User: What chemical problem does this site pose?

Expert: It mixes acidic side chains with an exposed tryptophan and other greasy residues, so a binder must satisfy charges while covering nonpolar surface. The target is a putative TIGR02293-family antitoxin component from Halomonas. Every structure and binding verdict here is computed, not measured.

User: These are the sequences.

Target: MSHNTHDRILAVVNLAADVFEDREVAISWMNRPNAALEGHTPSALCDTELGERQVRQVLHALEWGGVV

Starting antibody Fv: VH: QVQLVESGGVVVQPGGSLRLSCAASGFTFSSYHMHWVRQAPGKGLEWVSLINGSGSEIHYSDSVKGRFTISRDNSKNSLYLQMNSLRTEDTALYYCAKIVRVIREERPEDAWGQGTLVTVSS VL: QSVLTQPPSASGTPGQRVTISCSGSSANIGSNGVNWYQHLPGTAPKLLIYSNNKRPSGVPDRFSGSKSGTSASLAISGLQSEDEADYYCAAWDGGPIYVFGGGTKLTVL

Computed backbone of the complex, before any changes:
């Protein structure tokens, strides 16, 4: 895992912890296949900036009442 | 048990300032979005502001934007509302609240304090 | 005025069924779950219904909720004198804004 991928995952985990109001739930969510992400895990998408942006968009939708 | 206790409500003059506090206990305060909600005499509930657990996201109703500032100190389990440029229409009972979010379906509980009364009167 | 519209009052007699309506928009009720609160003056508001029709633990099943389009309804069956209170609908409104209805004062006759 590259330094950039590691940094992206940590930043997204911190965002997810805010969204889910629970860091353990956030970590679990990051490592599960997600239908809104075409079956990819959020952590796997963080290999790229585009993938990270897609994960952040899903988290934003969840935070404000969207179903994802 | 979960408890939220507001304080700081007093009588102030229009144009004045006031800071409200909310002490939290019985839950992991730093994890949760926290809210201020108010109720003016004879009126309904009005949402005022929210802040997420880390403090990285803050939002206000249009009625208070630019005049009120929400903040938190997670080391003290405390939520704050700084109210500036107060107007008579800000007179209300101010509640501190943890409001249910759909994303937390396994624990769908609100927590609310008893409220602290702010009276803006000349 | 309030973003969500409720009738200002409702009434019923013990044992009857009463409904309280809540009208909103596509940005709030149309896109997001509706919550309902019971509020007795001098006390904290109490969550009765979340996500349109779900009851928190400890809320009797005589309280029920529903949603159709941009409108929602709270139903109280088997009305009891202790149900006399103010009732509010609430929902997220197109982002980080939370909105309440104007409230309905329920009188039990």
């Amino acid at each position: 895992m590259s330094h950039n991928t590691h940094d992206r995952i940590l930043a997204v985990v911190n965002l997810a912890a805010d969204v889910f109001e629970d860091r353990e739930v956030a970590i679990s969510w990051m490592n599960r296949p997600n239908a809104a992400l075409e079956g990819h895990t959020p952590s796997a998408l963080c290999d790229t900036e585009l993938g990270e942006r897609q994960v952040r968009q899903v988290l934003h939708a969840l935070e404000w009442g969207g179903v994802v | 048990q979960v408890q939220l206790v507001e304080s700081g409500g007093v009588v102030v003059q229009p144009g004045g300032s006031l800071r409200l506090s909310c002490a939290a206990s019985g839950f992991t305060f730093s994890s949760y979005h926290m809210h201020w909600v108010r109720q003016a005499p004879g009126k309904g509930l009005e949402w005022v502001s929210l802040i997420n657990g880390s403090g990285s996201e803050i939002h206000y109703s249009d009625s208070v934007k630019g005049r009120f500032t929400i903040s938190r100190d997670n080391s003290k389990n405390s939520l704050y509302l700084q109210m500036n440029s107060l107007r008579t229409e800000d007179t209300a009972l101010y509640y501190c609240a943890k409001i249910v979010r759909v994303i937390r379906e396994e624990r769908p509980e609100d927590a609310w304090g008893q409220g602290t009364l702010v009276t803006v009167s000349s | 005025q309030s973003v969500l519209t409720q009738p200002p009052s409702a009434s019923g007699t013990p044992g009857q069924r009463v409904t309280i309506s809540c009208s909103g928009s596509s940005a709030n009720i149309g896109s997001n779950g509706v919550n309902w609160y019971q509020h007795l003056p001098g006390t904290a508001p109490k969550l009765l219904i979340y996500s349109n029709n779900k009851r928190p633990s400890g809320v009797p099943d005589r309280f029920s909720g529903s949603k159709s389009g941009t409108s929602a309804s709270l139903a109280i069956s088997g009305l009891q004198s202790e149900d006399e209170a103010d009732y509010y609908c609430a929902a997220w409104d197109g982002g980080p804004i939370y909105v309440f209805g104007g409230g309905t004062k329920l009188t039990v006759l």

H: and L: mark the heavy and light chains, each numbered sequentially; unprefixed residues are the target's. Weaker or stronger: the binder with H:asparagine 52 to histidine?

Expert: Much weaker, by prediction. The asparagine in CDR-H2 only grazes Asp18, and the variant has no reliable pose, so contacts cannot say why.

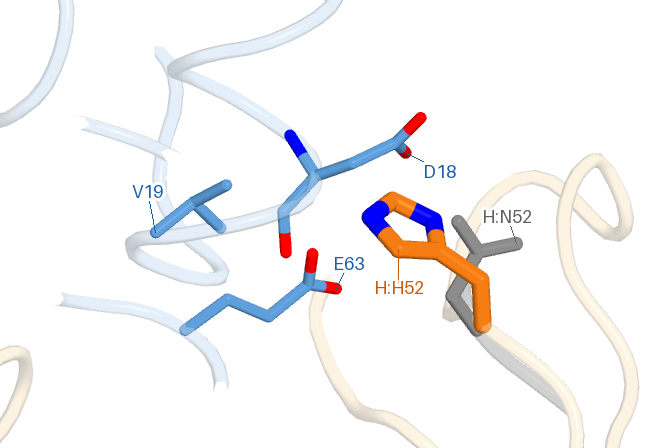
H:asparagine 52 to histidine near Asp18, Val19 and Glu63, with the old side chain gray, the new orange and target residues blue. Here and below, any dashes link polar atoms that lie close in one sampled model; the description keeps to bonds found in a majority of the models.

User: What do L:asparagine 32 to tyrosine and L:serine 51 to valine do to affinity?

Expert: They raise predicted affinity, making this the running best. In CDR-L1, the tyrosine rests against Trp64, Gly65 and Gly66, which asparagine hardly reaches. Position 51 makes no lasting contact either way, so the ring probably helps, though neither mutation is isolated.

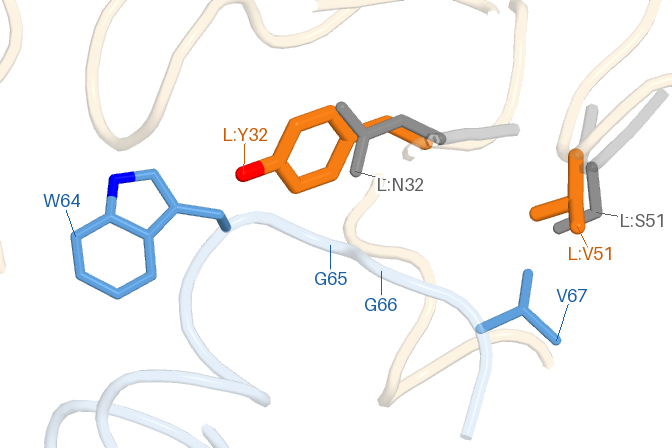
L:asparagine 32 to tyrosine and L:serine 51 to valine, with target residues Trp64 through Val67.

User: Explain whether H:isoleucine 103 to alanine with L:tyrosine 32 to phenylalanine gains or loses affinity.

Expert: It loses much predicted affinity and has no dependable pose. Alanine would shrink a CDR-H3 contact with Phe20 and Leu62, while phenylalanine drops a hydroxyl. Either could matter.

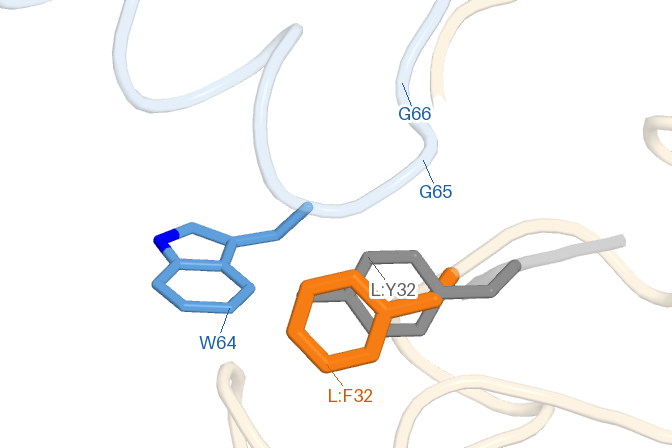
L:tyrosine 32 to phenylalanine beside Trp64, Gly65 and Gly66.

User: Weaker or stronger with H:serine 54 to lysine and H:arginine 104 to histidine?

Expert: Far weaker in the model, with placement uncertain. The serine hydrogen-bonds to Asp18; the arginine binds Phe20's backbone and pairs with Asp22. The replacements may reproduce neither arrangement.

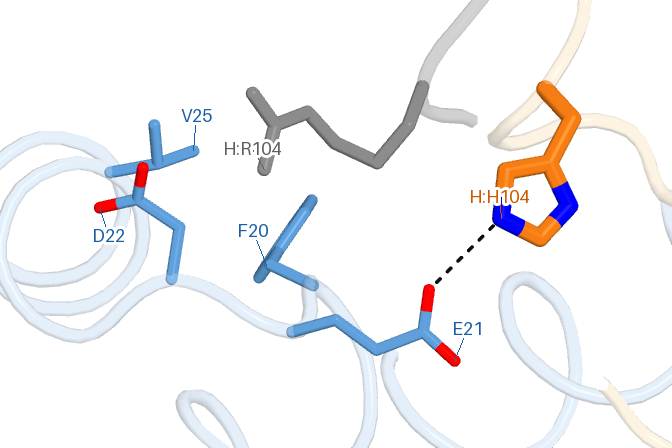
H:arginine 104 to histidine near Phe20, Glu21 and Asp22.

User: What do H:glycine 53 to valine and L:proline 96 to leucine do?

Expert: They sharply reduce predicted affinity, leaving no trustworthy pose. The glycine skims Asp18, and the CDR-L3 proline lies against Trp64. Either larger side chain might distort its loop.

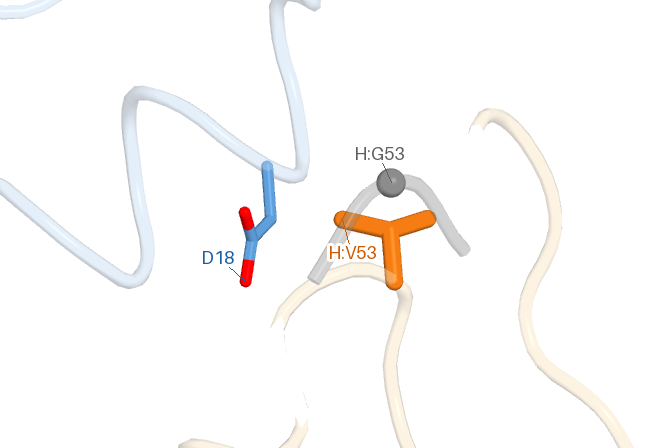
H:glycine 53 to valine beside Asp18.

User: Does H:arginine 101 to phenylalanine gain or lose affinity?

Expert: It loses heavily in the prediction and finds no clear pose. This CDR-H3 arginine forms a salt bridge with Glu21 and hydrogen-bonds to the Val19 and Glu63 backbones. Phenylalanine can do neither, which likely explains the loss.

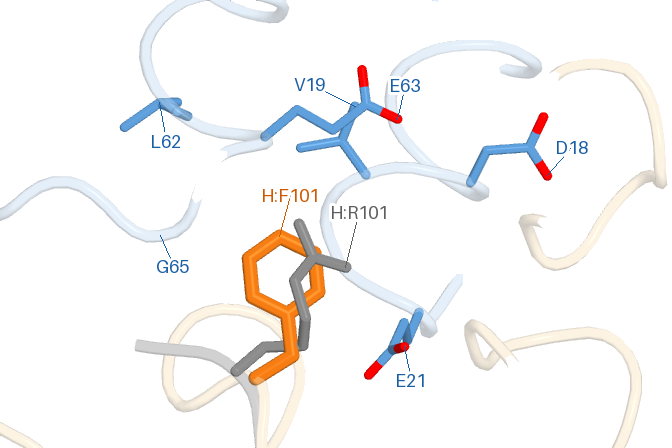
H:arginine 101 to phenylalanine near Val19, Glu21 and Glu63.

User: Weaker or stronger with H:tyrosine 32 to asparagine?

Expert: Predicted to be much weaker, without a settled pose. The CDR-H1 ring leans on Glu21, and in this arrangement asparagine may be too small to substitute.

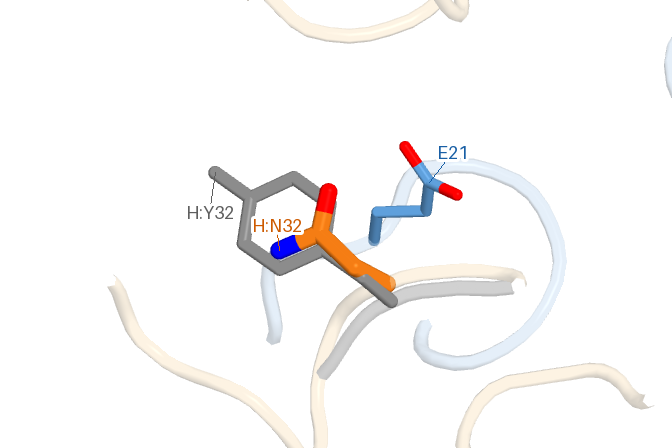
H:tyrosine 32 to asparagine beside Glu21.

User: What do H:asparagine 52 to glutamate and L:proline 96 to leucine do?

Expert: They greatly reduce expected affinity, and no convincing pose emerges. The asparagine now sits against Asp18, which could repel glutamate, but losing the proline against Trp64 may also contribute.

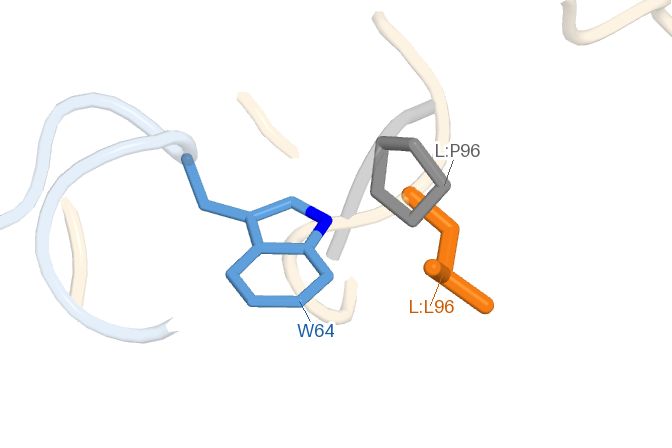
L:proline 96 to leucine beside Trp64.

User: Does H:histidine 33 to proline with H:asparagine 52 to histidine gain or lose affinity?

Expert: It gains greatly in predicted affinity and becomes the running best. The pose shifts. Position 33 trades hydrogen bonds to Glu21 for proline packing on Trp64. H:His52 keeps contact with Asp18, reaches Leu15 and hydrogen-bonds to Glu63, while H:Glu57 escapes its unfavorable closeness to Glu63. Since H:His52 alone weakens the starting design, it may depend on the proline, although the light chain also differs now.

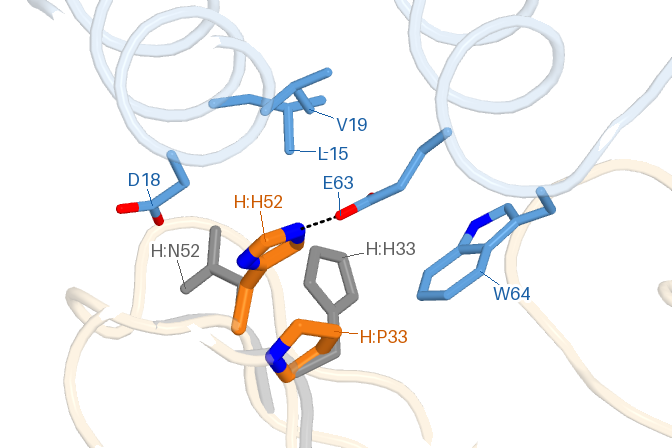
H:histidine 33 to proline and H:asparagine 52 to histidine near Leu15, Asp18, Glu63 and Trp64.

User: Weaker or stronger with H:arginine 101 to asparagine and L:proline 96 to leucine?

Expert: Much weaker, as modelled. Arginine now bridges both Glu21 and Glu63; asparagine hydrogen-bonds to Glu63 but cannot form salt bridges. Leucine also loosens the proline's contact with His60, so this step cannot apportion the loss.

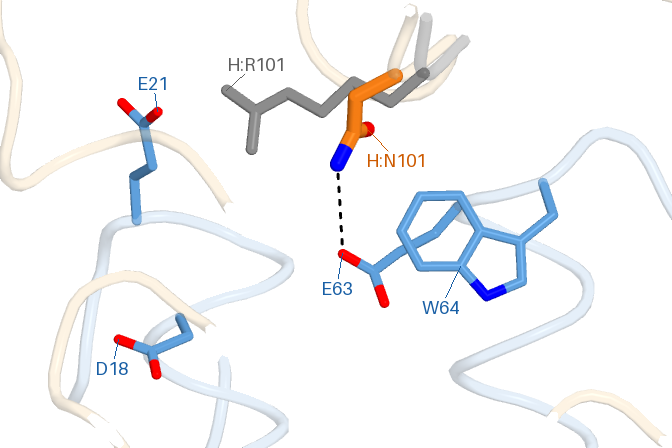
H:arginine 101 to asparagine near Glu21, Glu63 and Trp64.

User: What does L:glycine 95 to serine do?

Expert: It leaves predicted affinity about the same, and the running best stands. Glycine merely brushes His60 and serine makes no persistent contact, so little seems at stake.

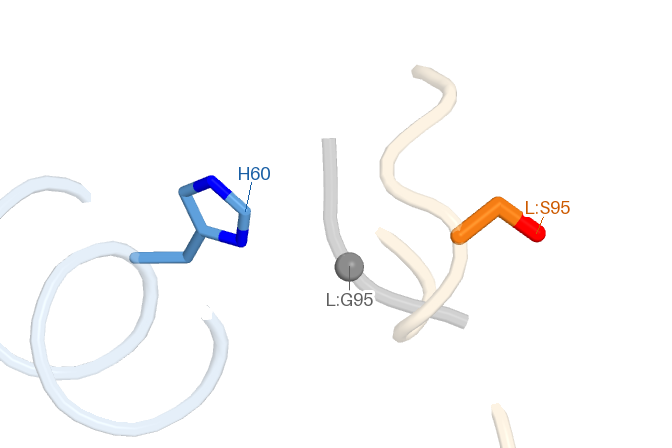
L:glycine 95 to serine near His60.

User: Does H:serine 31 to asparagine with L:serine 31 to arginine gain or lose affinity?

Expert: It loses substantially in the model. H:Asn31 sits closer against Glu21, but L:Arg31 switches a backbone hydrogen bond from Val67 to Val68. Packing of H:His52 on Glu63, H:Glu57 on His60 and H:Ile103 on Val19 disappears, suggesting that the pair unsettles the wider fit.

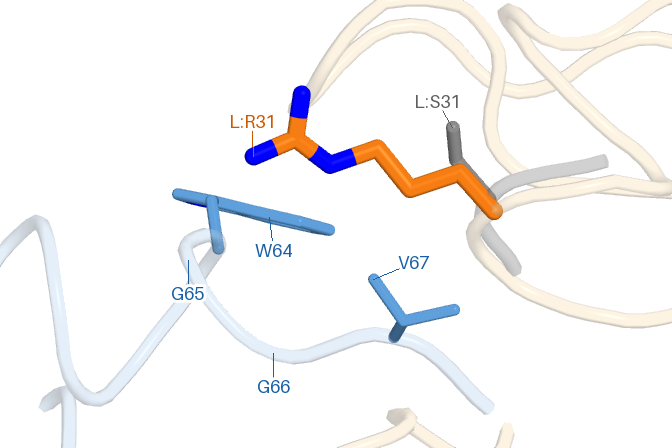
L:serine 31 to arginine near target residues Trp64 through Val67.

User: Weaker or stronger with H:glycine 53 to alanine?

Expert: Stronger, by prediction, and it is carried forward. Alanine settles against Asp18, which glycine scarcely touches, so one methyl plausibly fills a small gap. The earlier valine is bulkier, but comes with another mutation and a different starting pose.

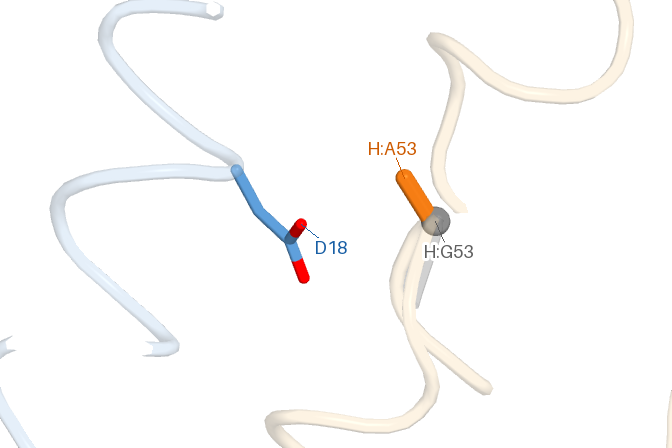
H:glycine 53 to alanine beside Asp18.

User: What do H:tyrosine 32 to histidine and H:isoleucine 99 to leucine do?

Expert: They leave expected affinity essentially unchanged and are not kept. Position 32 has no stable target contact since the pose shift, which may explain its tolerance now. Either residue at 99 only grazes Trp64.

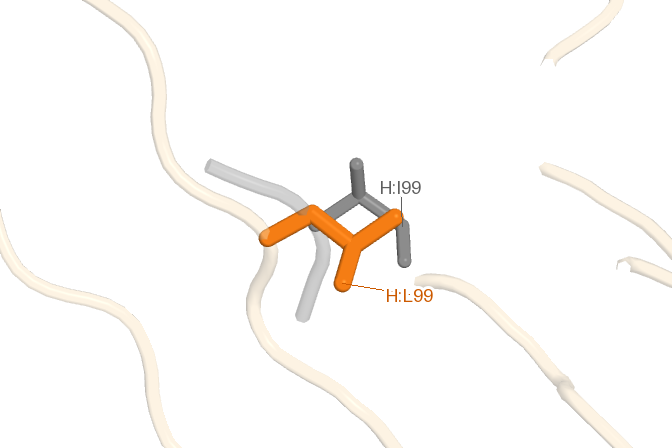
H:isoleucine 99 to leucine, with no target residue close enough to draw.

User: Does L:glycine 33 to tyrosine gain or lose affinity?

Expert: It loses predicted affinity. Tyrosine keeps the backbone hydrogen bond to Gly65 and adds packing there, but H:Glu57 and L:Pro96 lose their hold on His60. The new contacts apparently do not repay that loss.

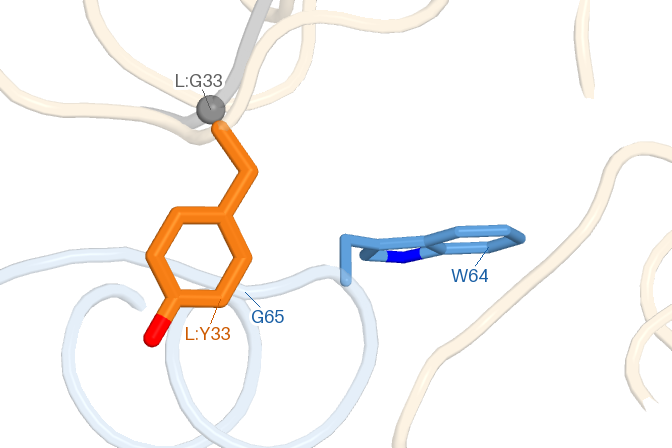
L:glycine 33 to tyrosine beside Trp64 and Gly65.

User: Weaker or stronger with H:serine 54 to proline and L:proline 96 to alanine?

Expert: Far weaker, as computed. Proline has neither a hydroxyl nor a backbone NH, and the hydrogen bonds from position 54 to Asp18 vanish. Neighboring packing on Asp18, Asn14 and Leu15 goes too, while L:Ala96 hardly reaches His60. Both mutations may contribute.

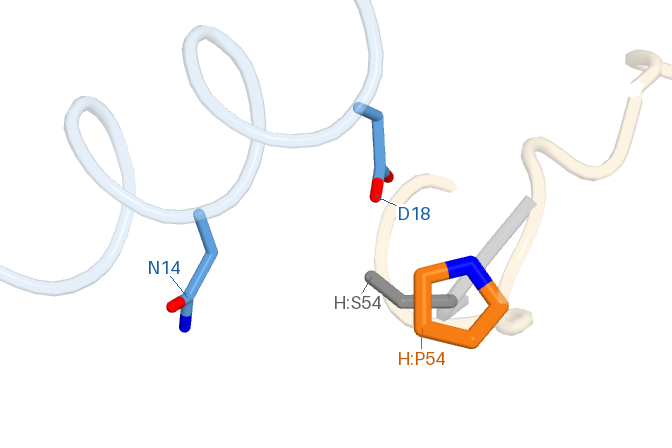
H:serine 54 to proline near Asn14 and Asp18.

User: Which design is best overall?

Expert: The one carrying H:Pro33, H:His52, H:Ala53, L:Tyr32 and L:Val51. Its modelled interface is confident, and its predicted binding is far stronger than the start's.

Final sequence: VH: QVQLVESGGVVVQPGGSLRLSCAASGFTFSSYPMHWVRQAPGKGLEWVSLIHASGSEIHYSDSVKGRFTISRDNSKNSLYLQMNSLRTEDTALYYCAKIVRVIREERPEDAWGQGTLVTVSS VL: QSVLTQPPSASGTPGQRVTISCSGSSANIGSYGVNWYQHLPGTAPKLLIYVNNKRPSGVPDRFSGSKSGTSASLAISGLQSEDEADYYCAAWDGGPIYVFGGGTKLTVL

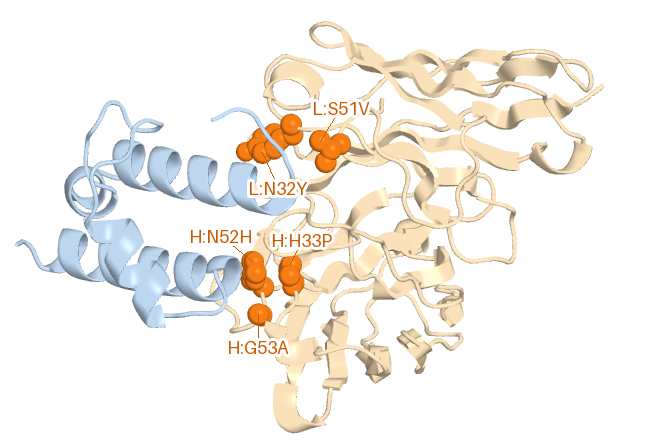
The final complex, with the target pale blue, the binder pale orange and side chains differing from the start as orange spheres.

User: What does this target want from a binder?

Expert: The predictions favor hydrogen-bond donors and positive charge at its acids. H:Ser54 and H:Ser56 bind Asp18 beside a small H:Ala53, and H:His52, paired with H:Pro33, binds Glu63. H:Arg101 bridges Glu21 and Glu63, while H:Arg104 adds another bridge to Glu21.

They also favor nonpolar cover: H:Pro33, H:Val102 and L:Trp92 on Trp64, and H:Ile103 on Phe20 and Leu62. L:Tyr32 and L:Pro96 rest on His60, which also hydrogen-bonds to H:Glu57, the salt-bridge partner of Arg56. L:Ser31 and L:Gly33 hold Val67 and Gly65 through their backbones.

They disfavor removing the charge of H:Arg101 or adding bulk at L:Gly33. Replacing H:Ser54 or L:Pro96 also looks risky, though that evidence comes entirely from paired mutations.